Binding a Helical Surface on a Bacterial Methyltransferase Domain

A protein surface that mixes exposed leucines with charged side chains poses an awkward problem: a partner has to fit the greasy parts while accommodating charges that are already comfortable in water. The site considered here is such a surface, mostly helical, on a methylated-DNA-[protein]-cysteine S-methyltransferase DNA binding domain-containing protein from Bacillales. All structures and binding effects described are computed predictions, not laboratory measurements.

The target sequence is: MTPFTEKVITVIRSIPEGQVMTYGGIARAAGSPRAARQVVRILHSMSRKYKLPWHRVVNVKGEIALADDESSSLQRLYLLGEGIVFDAKGVIDLQRYQYHPEPDEDYLLPPKE

The starting minibinder, 69 residues long, is: MSLKERLVEVAERMLRAQGFSGDEEAQFYMSEAKNPPPSASDDASYLRYALRVFRELDEYIARARAAAQ

Computed backbone of the complex, before any changes:
Amino acid sequence: MTPFTEKVITVIRSIPEGQVMTYGGIARAAGSPRAARQVVRILHSMSRKYKLPWHRVVNVKGEIALADDESSSLQRLYLLGEGIVFDAKGVIDLQRYQYHPEPDEDYLLPPKE
Amino acid sequence: MSLKERLVEVAERMLRAQGFSGDEEAQFYMSEAKNPPPSASDDASYLRYALRVFRELDEYIARARAAAQ
């Protein structure tokens, strides 16, 4: 398993109940901000094995992005059960519900010059 | 825990989170999910049935909130 994949799994596992992240936000938090498609692949291939809270991941518009009706209905049910509110168009207010993981502590420290 | 038990538990959490645990019509939908028809006897058929029931419950909640405005 690559270091990026390990970071993605760690970030997804950190998403608190009642909050969400976007695919791109996860990629950025995992150190590769342009790798949102790789996050999608990791969720698809590893969610069951690693028991990931895949339902807490949405697209940049705050929409459930799963094409399969059963999976999308289940994601909605889980999020409603966690207290998330959808608008009439099925959109989550990311300003309200988006989780922003804390940066790596080394990243917060000024570089030593 | 069976699929039915897991999905009913998630839906009960949703009712509590949405403020509908004491609502009689919402509890009718919960009863439908707890007592599926014989045609929904395996996990795949139960999942399809239960998600349809929960979609109708979600629509009911939306209507009930709109009417309370």

The binder faces the site with helices 1 and 3. Each mutant is built from, and compared with, the best design so far, called the working design.

The first mutant changes Val10 to Tyr in binder helix 1, where valine rests against target Leu77 and Tyr78. The mutation is predicted to weaken binding and is dropped. No reliable bound arrangement emerges, perhaps because the large ring cannot fit where valine sits.

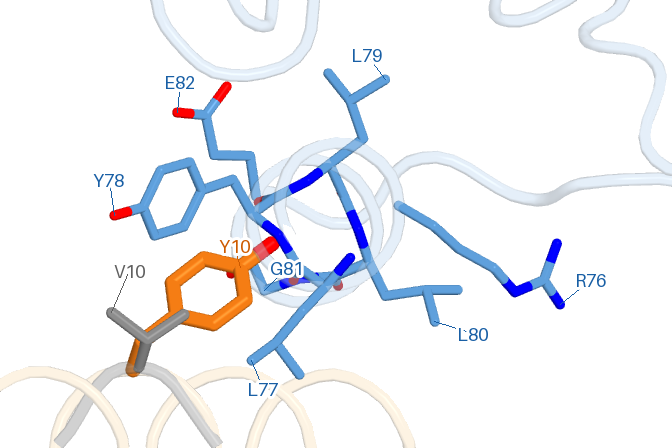
Val10 to Tyr, overlaid on the earlier pose near target Leu77 and Tyr78, with the old side chain gray, the new one orange and target residues blue. In every panel, a dashed line is a polar contact in that particular model; the discussion ignores those that don't recur across predictions.

Ala11 to Tyr comes together with Asp58 to His. Ala11, in helix 1, grazes target Leu77, while Asp58, in helix 3, forms a salt bridge with target Arg76. This mutant is predicted to bind worse, and its placement is uncertain. Losing the negative charge opposite Arg76 is a plausible cause, but the two mutations cannot be judged separately.

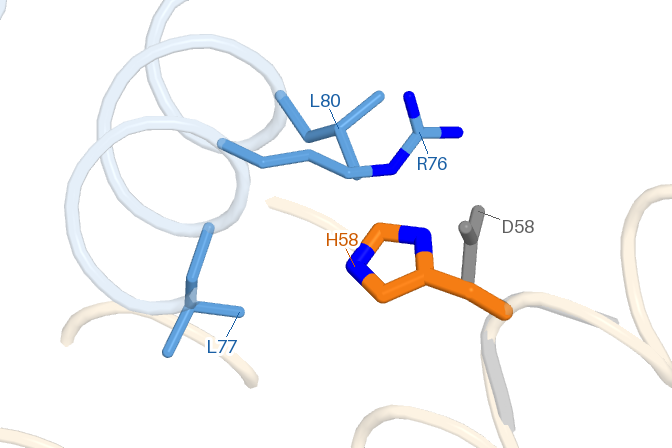
Asp58 to His, overlaid on the earlier pose, with target Arg76, Leu77 and Leu80.

Val10 to Thr alters the side chain lying against target Leu77 and Tyr78, and the accompanying Ser21 to Ala changes a loop residue with no lasting target contact. Predicted binding is about the same, so the starting design stays. Thr10 keeps valine's partners, binder Arg13 gains contact with target Gly81, and binder Gln18 loses its hydrogen bond to the backbone of target Leu80. Threonine has nearly valine's branched shape, which may explain the tolerance.

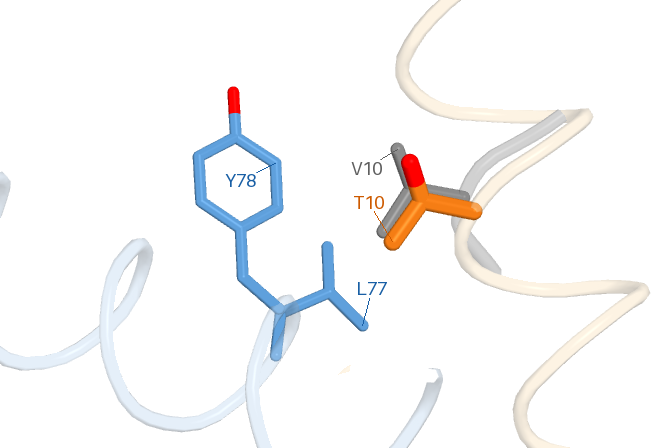
Val10 to Thr beside target Leu77 and Tyr78.

Arg13 to Gly removes a helix 1 side chain that makes a salt bridge with target Glu17. Binding is predicted to weaken, and the mutant cannot be placed with confidence. Glycine gives up the charge pair and tends to loosen helices, so either effect could contribute.

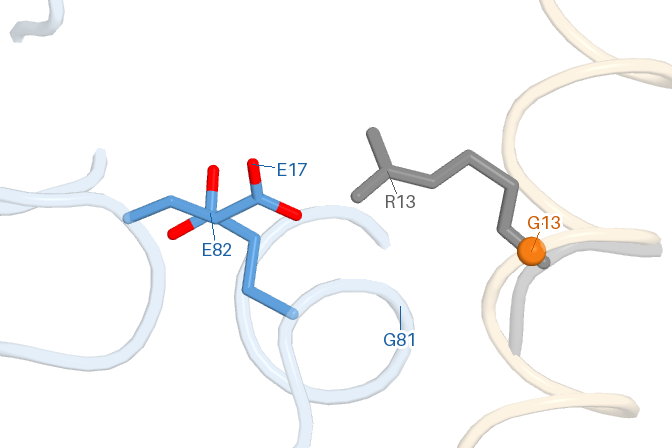
Arg13 to Gly with target Glu17, Gly81 and Glu82.

Leu7, also in helix 1, only brushes target Leu74. With Leu7 to Glu, the binder is predicted to bind more weakly. There is no dependable complex to inspect, but a carboxylate may be unwelcome beside the target leucine, or Leu7 may support the binder's own fold.

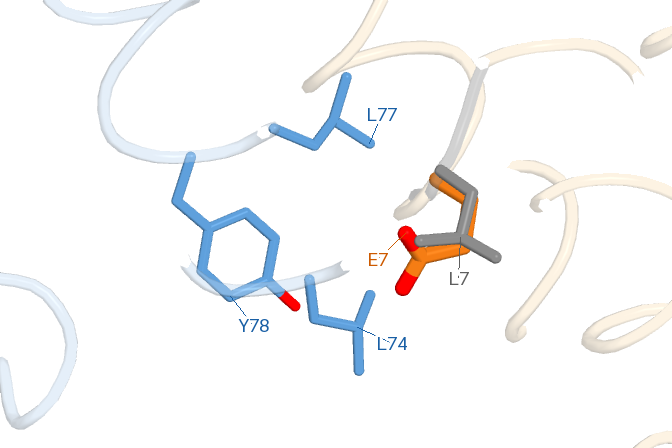
Leu7 to Glu near target Leu74, Leu77 and Tyr78.

Another mutant combines Val10 to Glu with Phe54 to Glu in helix 3. Both original residues lie against target Leu77, and Val10 also meets Tyr78. The pair is predicted to weaken binding, leaving no well-defined complex. Burying charges against a leucine is probably costly, although neither mutation is tested alone.

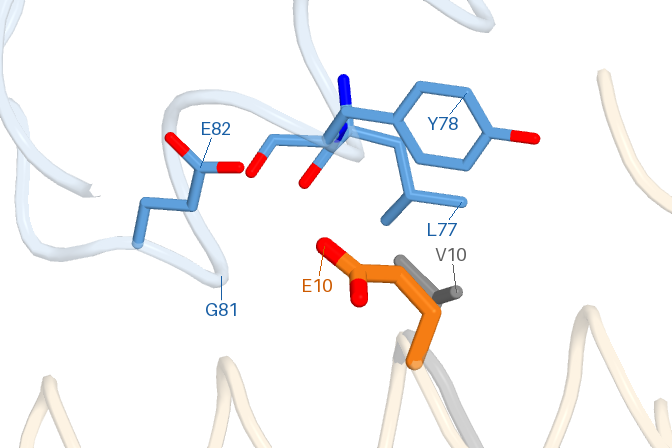
Val10 to Glu, overlaid on the earlier pose near target Leu77 and Tyr78.

Leu47 to Glu changes a helix 3 residue in light contact with target Glu70. The prediction is for worse binding, so the starting sequence remains the working design. The new geometry is unresolved, though repulsion between the glutamates is a reasonable guess.

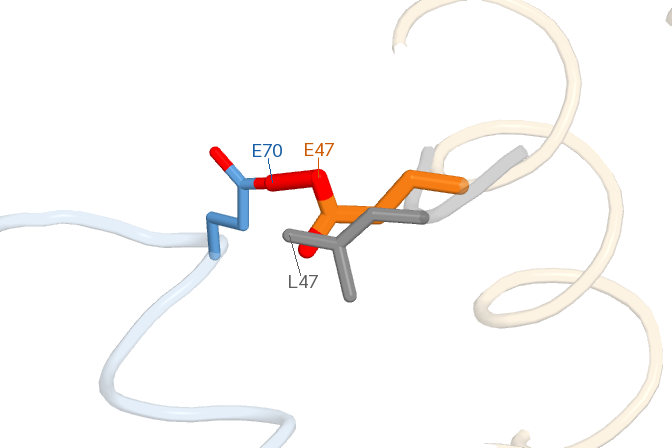
Leu47 to Glu beside target Glu70.

Farther along helix 3, Ala62 to Ile enlarges a residue that has no persistent contact with the target. This mutant is predicted to bind more tightly and becomes the working design. Ile62 just reaches target Arg76, and binder Arg13 now leans on target Gly81. The larger side chain may add a little packing at the rim, though so light a touch is an incomplete explanation.

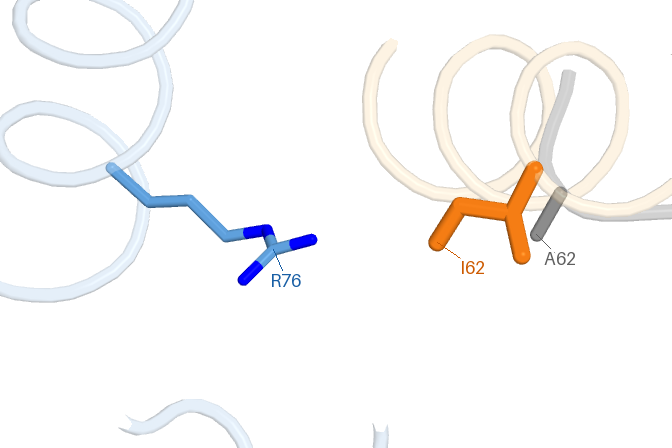
Ala62 to Ile beside target Arg76.

Met14 to Leu replaces a helix 1 residue that stretches across target Leu77, Leu80 and Gly81. It is predicted to weaken binding, and methionine stays. Leu14 retains only Leu80, and binder Gln18 loses its hydrogen bond to that residue's backbone. Both side chains are hydrophobic, so methionine's reach and flexibility probably make the difference.

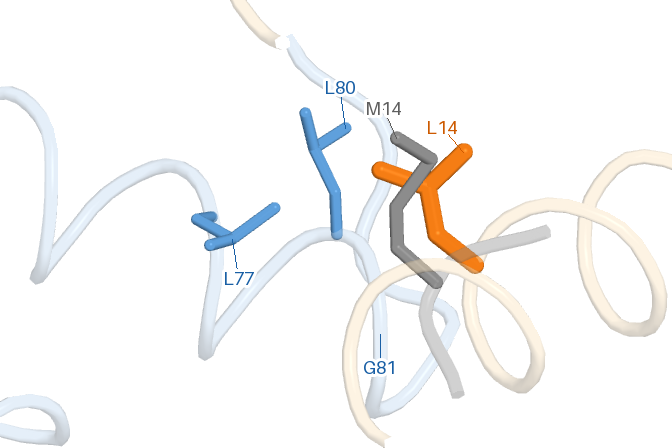
Met14 to Leu with target Leu77, Leu80 and Gly81.

Asp58 to Glu lengthens the acid paired with target Arg76. Predicted binding is essentially unchanged, and aspartate is retained. Glu58 keeps the salt bridge and rests against target Arg76 and Leu80, while binder Gln18 adds a hydrogen bond to the backbone of target Ile84. Either acid seems adequate, and extra contacts need not mean a better design.

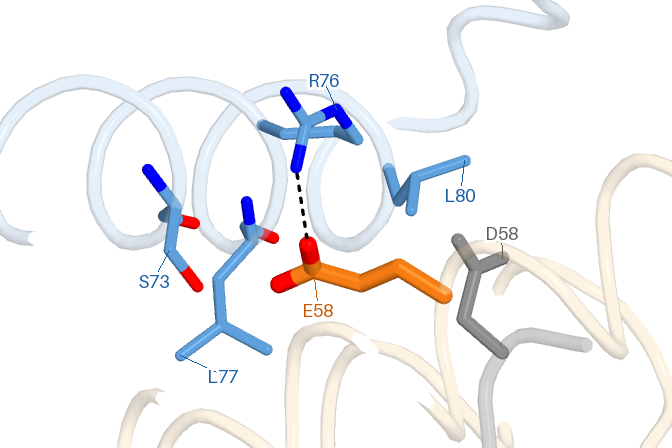
Asp58 to Glu with target Ser73, Arg76, Leu77 and Leu80.

Gln18 to Phe is paired with Leu51 to Val. Gln18, in helix 1, hydrogen-bonds to the backbone of target Leu80, and Leu51, in helix 3, sits against target Glu70 and Ser73. The mutant is predicted to bind worse and is set aside. Its position on the target is unclear. Phenylalanine's side chain cannot make the hydrogen bond and valine has less reach than leucine, so either could be responsible.

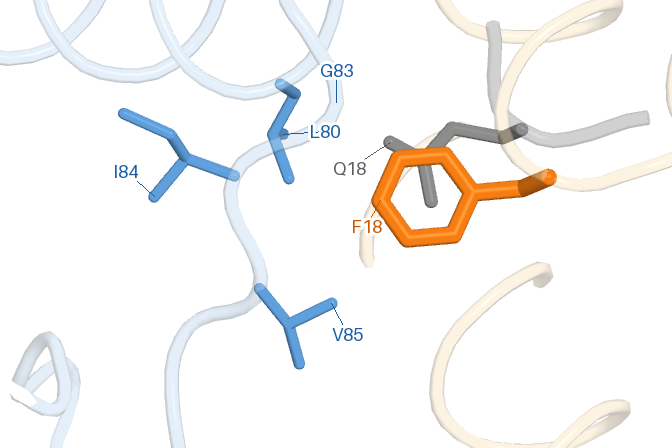
Gln18 to Phe near target Leu80, Gly83, Ile84 and Val85.

Glu56 to Lys and Ile61 to Met together change helix 3 residues that have no steady partner on the target. The combination is predicted to strengthen binding, and both join Ile62 in the working design. Neither new residue engages the target consistently. Elsewhere, binder Gln18 gains a hydrogen bond to the backbone of target Ile84, and binder Met14 loses contact with target Gly81. These shifts do not clearly explain the gain or show which mutation matters.

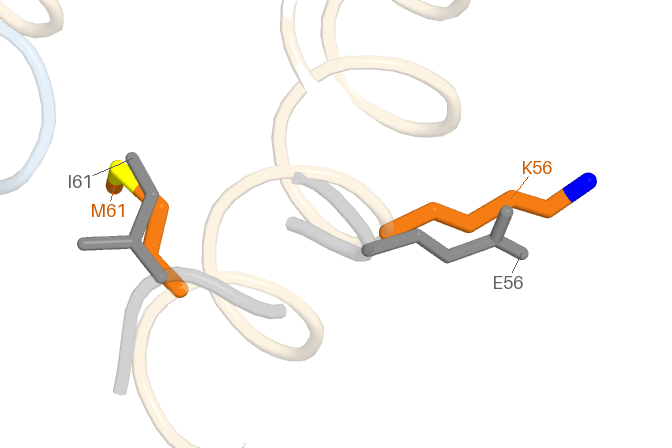
Glu56 to Lys and Ile61 to Met, with no target residue close enough to draw.

Arg55 to Leu changes another helix 3 residue without a steady target partner. Binding is predicted to be far weaker, so arginine stays. Leucine makes no lasting contact either, and the contacts leave the loss unexplained. The positive charge might complement nearby target acids or stabilize the binder itself.

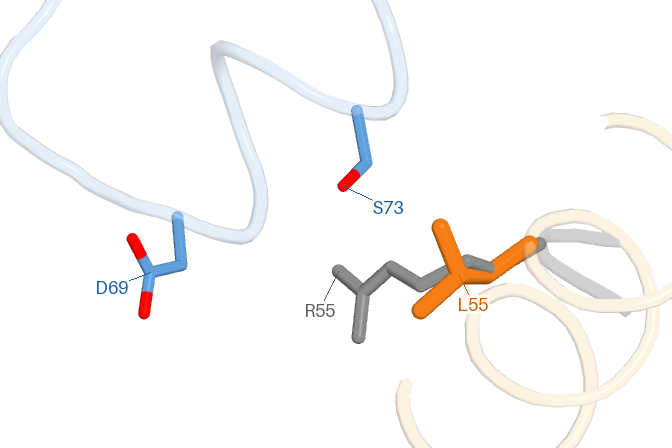
Arg55 to Leu near target Asp69 and Ser73.

Ile62 to Thr revisits the position that skims target Arg76. This mutant is predicted to bind more weakly and is not kept. Threonine makes the same glancing contact. Since isoleucine outranks both alanine and threonine, a larger nonpolar side chain appears to suit this spot.

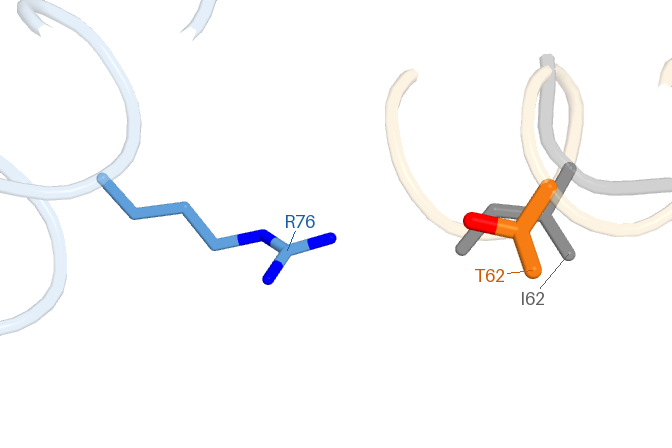
Ile62 to Thr beside target Arg76.

Ala11 to Phe places an aromatic ring where alanine just grazes target Leu77. The mutation is predicted to strengthen binding greatly and enters the working design. Phe11 settles against Leu77, binder Gln18 packs against target Leu80, and binder Phe54 extends to target Arg76 and Leu80, although binder Ala17 loses contact with target Gly81. The ring probably fills spare room and adjusts how both helices sit. The similar tyrosine tried here earlier came with Asp58 to His, so that loss could reflect the other mutation or tyrosine's hydroxyl.

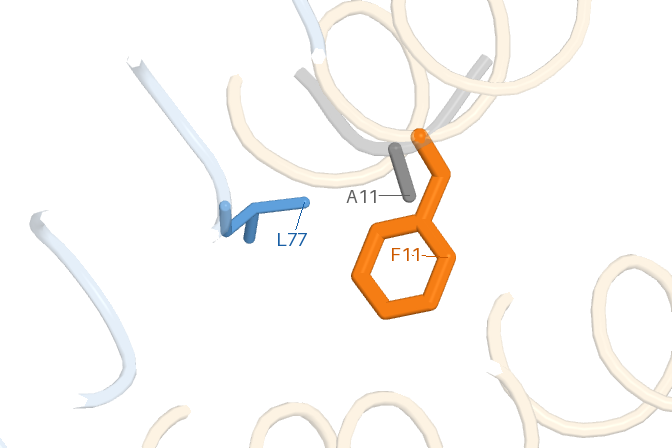
Ala11 to Phe beside target Leu77.

Phe11 to Val exchanges the ring lying on target Leu77 for a short, branched side chain. The mutant is predicted to bind far worse, and phenylalanine is retained. Val11 still meets Leu77, but binder Met14, Leu51 and Phe54 lose contact with target Leu77, Leu74 and Arg76, respectively. Binder Arg13, Met14 and Ala17 now touch target Gly81. Valine, like alanine, seems too small to hold the binder in the same orientation.

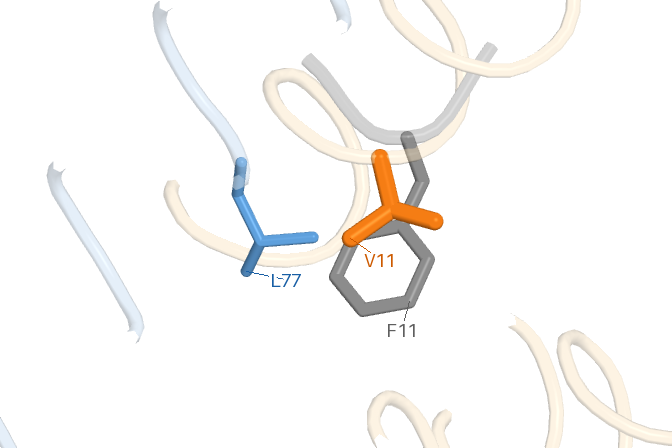
Phe11 to Val beside target Leu77.

Phe54 to Arg is combined with Asp58 to Trp. In the working design, Phe54 covers target Ser73, Arg76, Leu77 and Leu80, while Asp58 lies against Arg76 and forms the salt bridge. Much weaker binding is predicted, and neither mutation is kept. No trustworthy bound arrangement results. Together the mutations remove a hydrophobic ring and an acid while bringing positive charge toward Arg76, any of which could hurt.

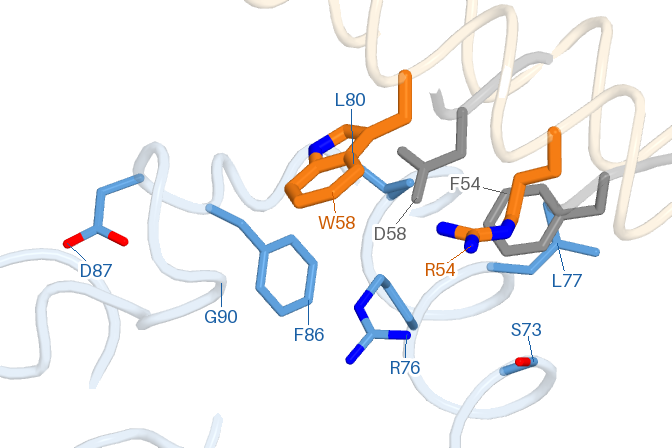
Phe54 to Arg and Asp58 to Trp near target Ser73, Arg76, Leu77 and Leu80.

The best design of the series carries Ala11 to Phe, Glu56 to Lys, Ile61 to Met and Ala62 to Ile. It is predicted to bind far more tightly than the start, with a confidently modelled interface.

Its sequence is: MSLKERLVEVFERMLRAQGFSGDEEAQFYMSEAKNPPPSASDDASYLRYALRVFRKLDEYMIRARAAAQ

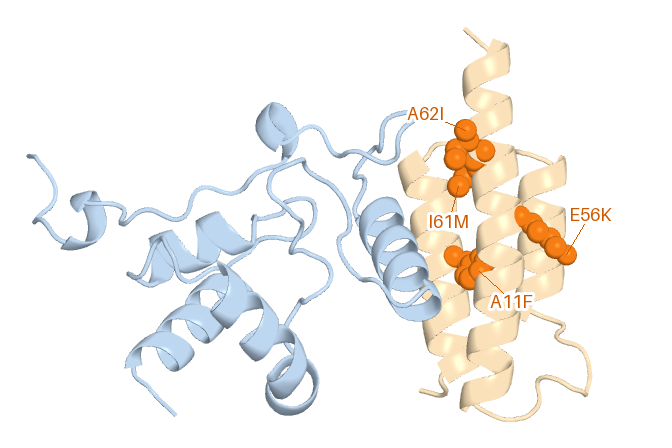
The final complex, with the target pale blue, the binder pale orange and side chains that differ from the start as orange spheres.

The predictions favor a binder that covers target Leu77 and Leu80 with well-fitted hydrophobic side chains: a compact, branched residue at position 10, phenylalanine at 11 and flexible methionine at 14. Binder Leu51 and Phe54 complete the patch, and Gln18 hydrogen-bonds to the target backbone at Leu80 and Ile84, though these are varied only in double mutants. Around the edge, the predictions favor Arg13 opposite target Glu17, either acid at 58 opposite target Arg76, and Arg55, which hydrogen-bonds to target Ser73 in the final model. Ile62 and the pair Lys56 and Met61 are also preferred, for less evident reasons. The changes to avoid, by the same predictions, are tyrosine at 10, small residues at 11, leucine at 14 or 55, and acids in place of the hydrophobic residues in and around the patch, including Leu7 and Leu47.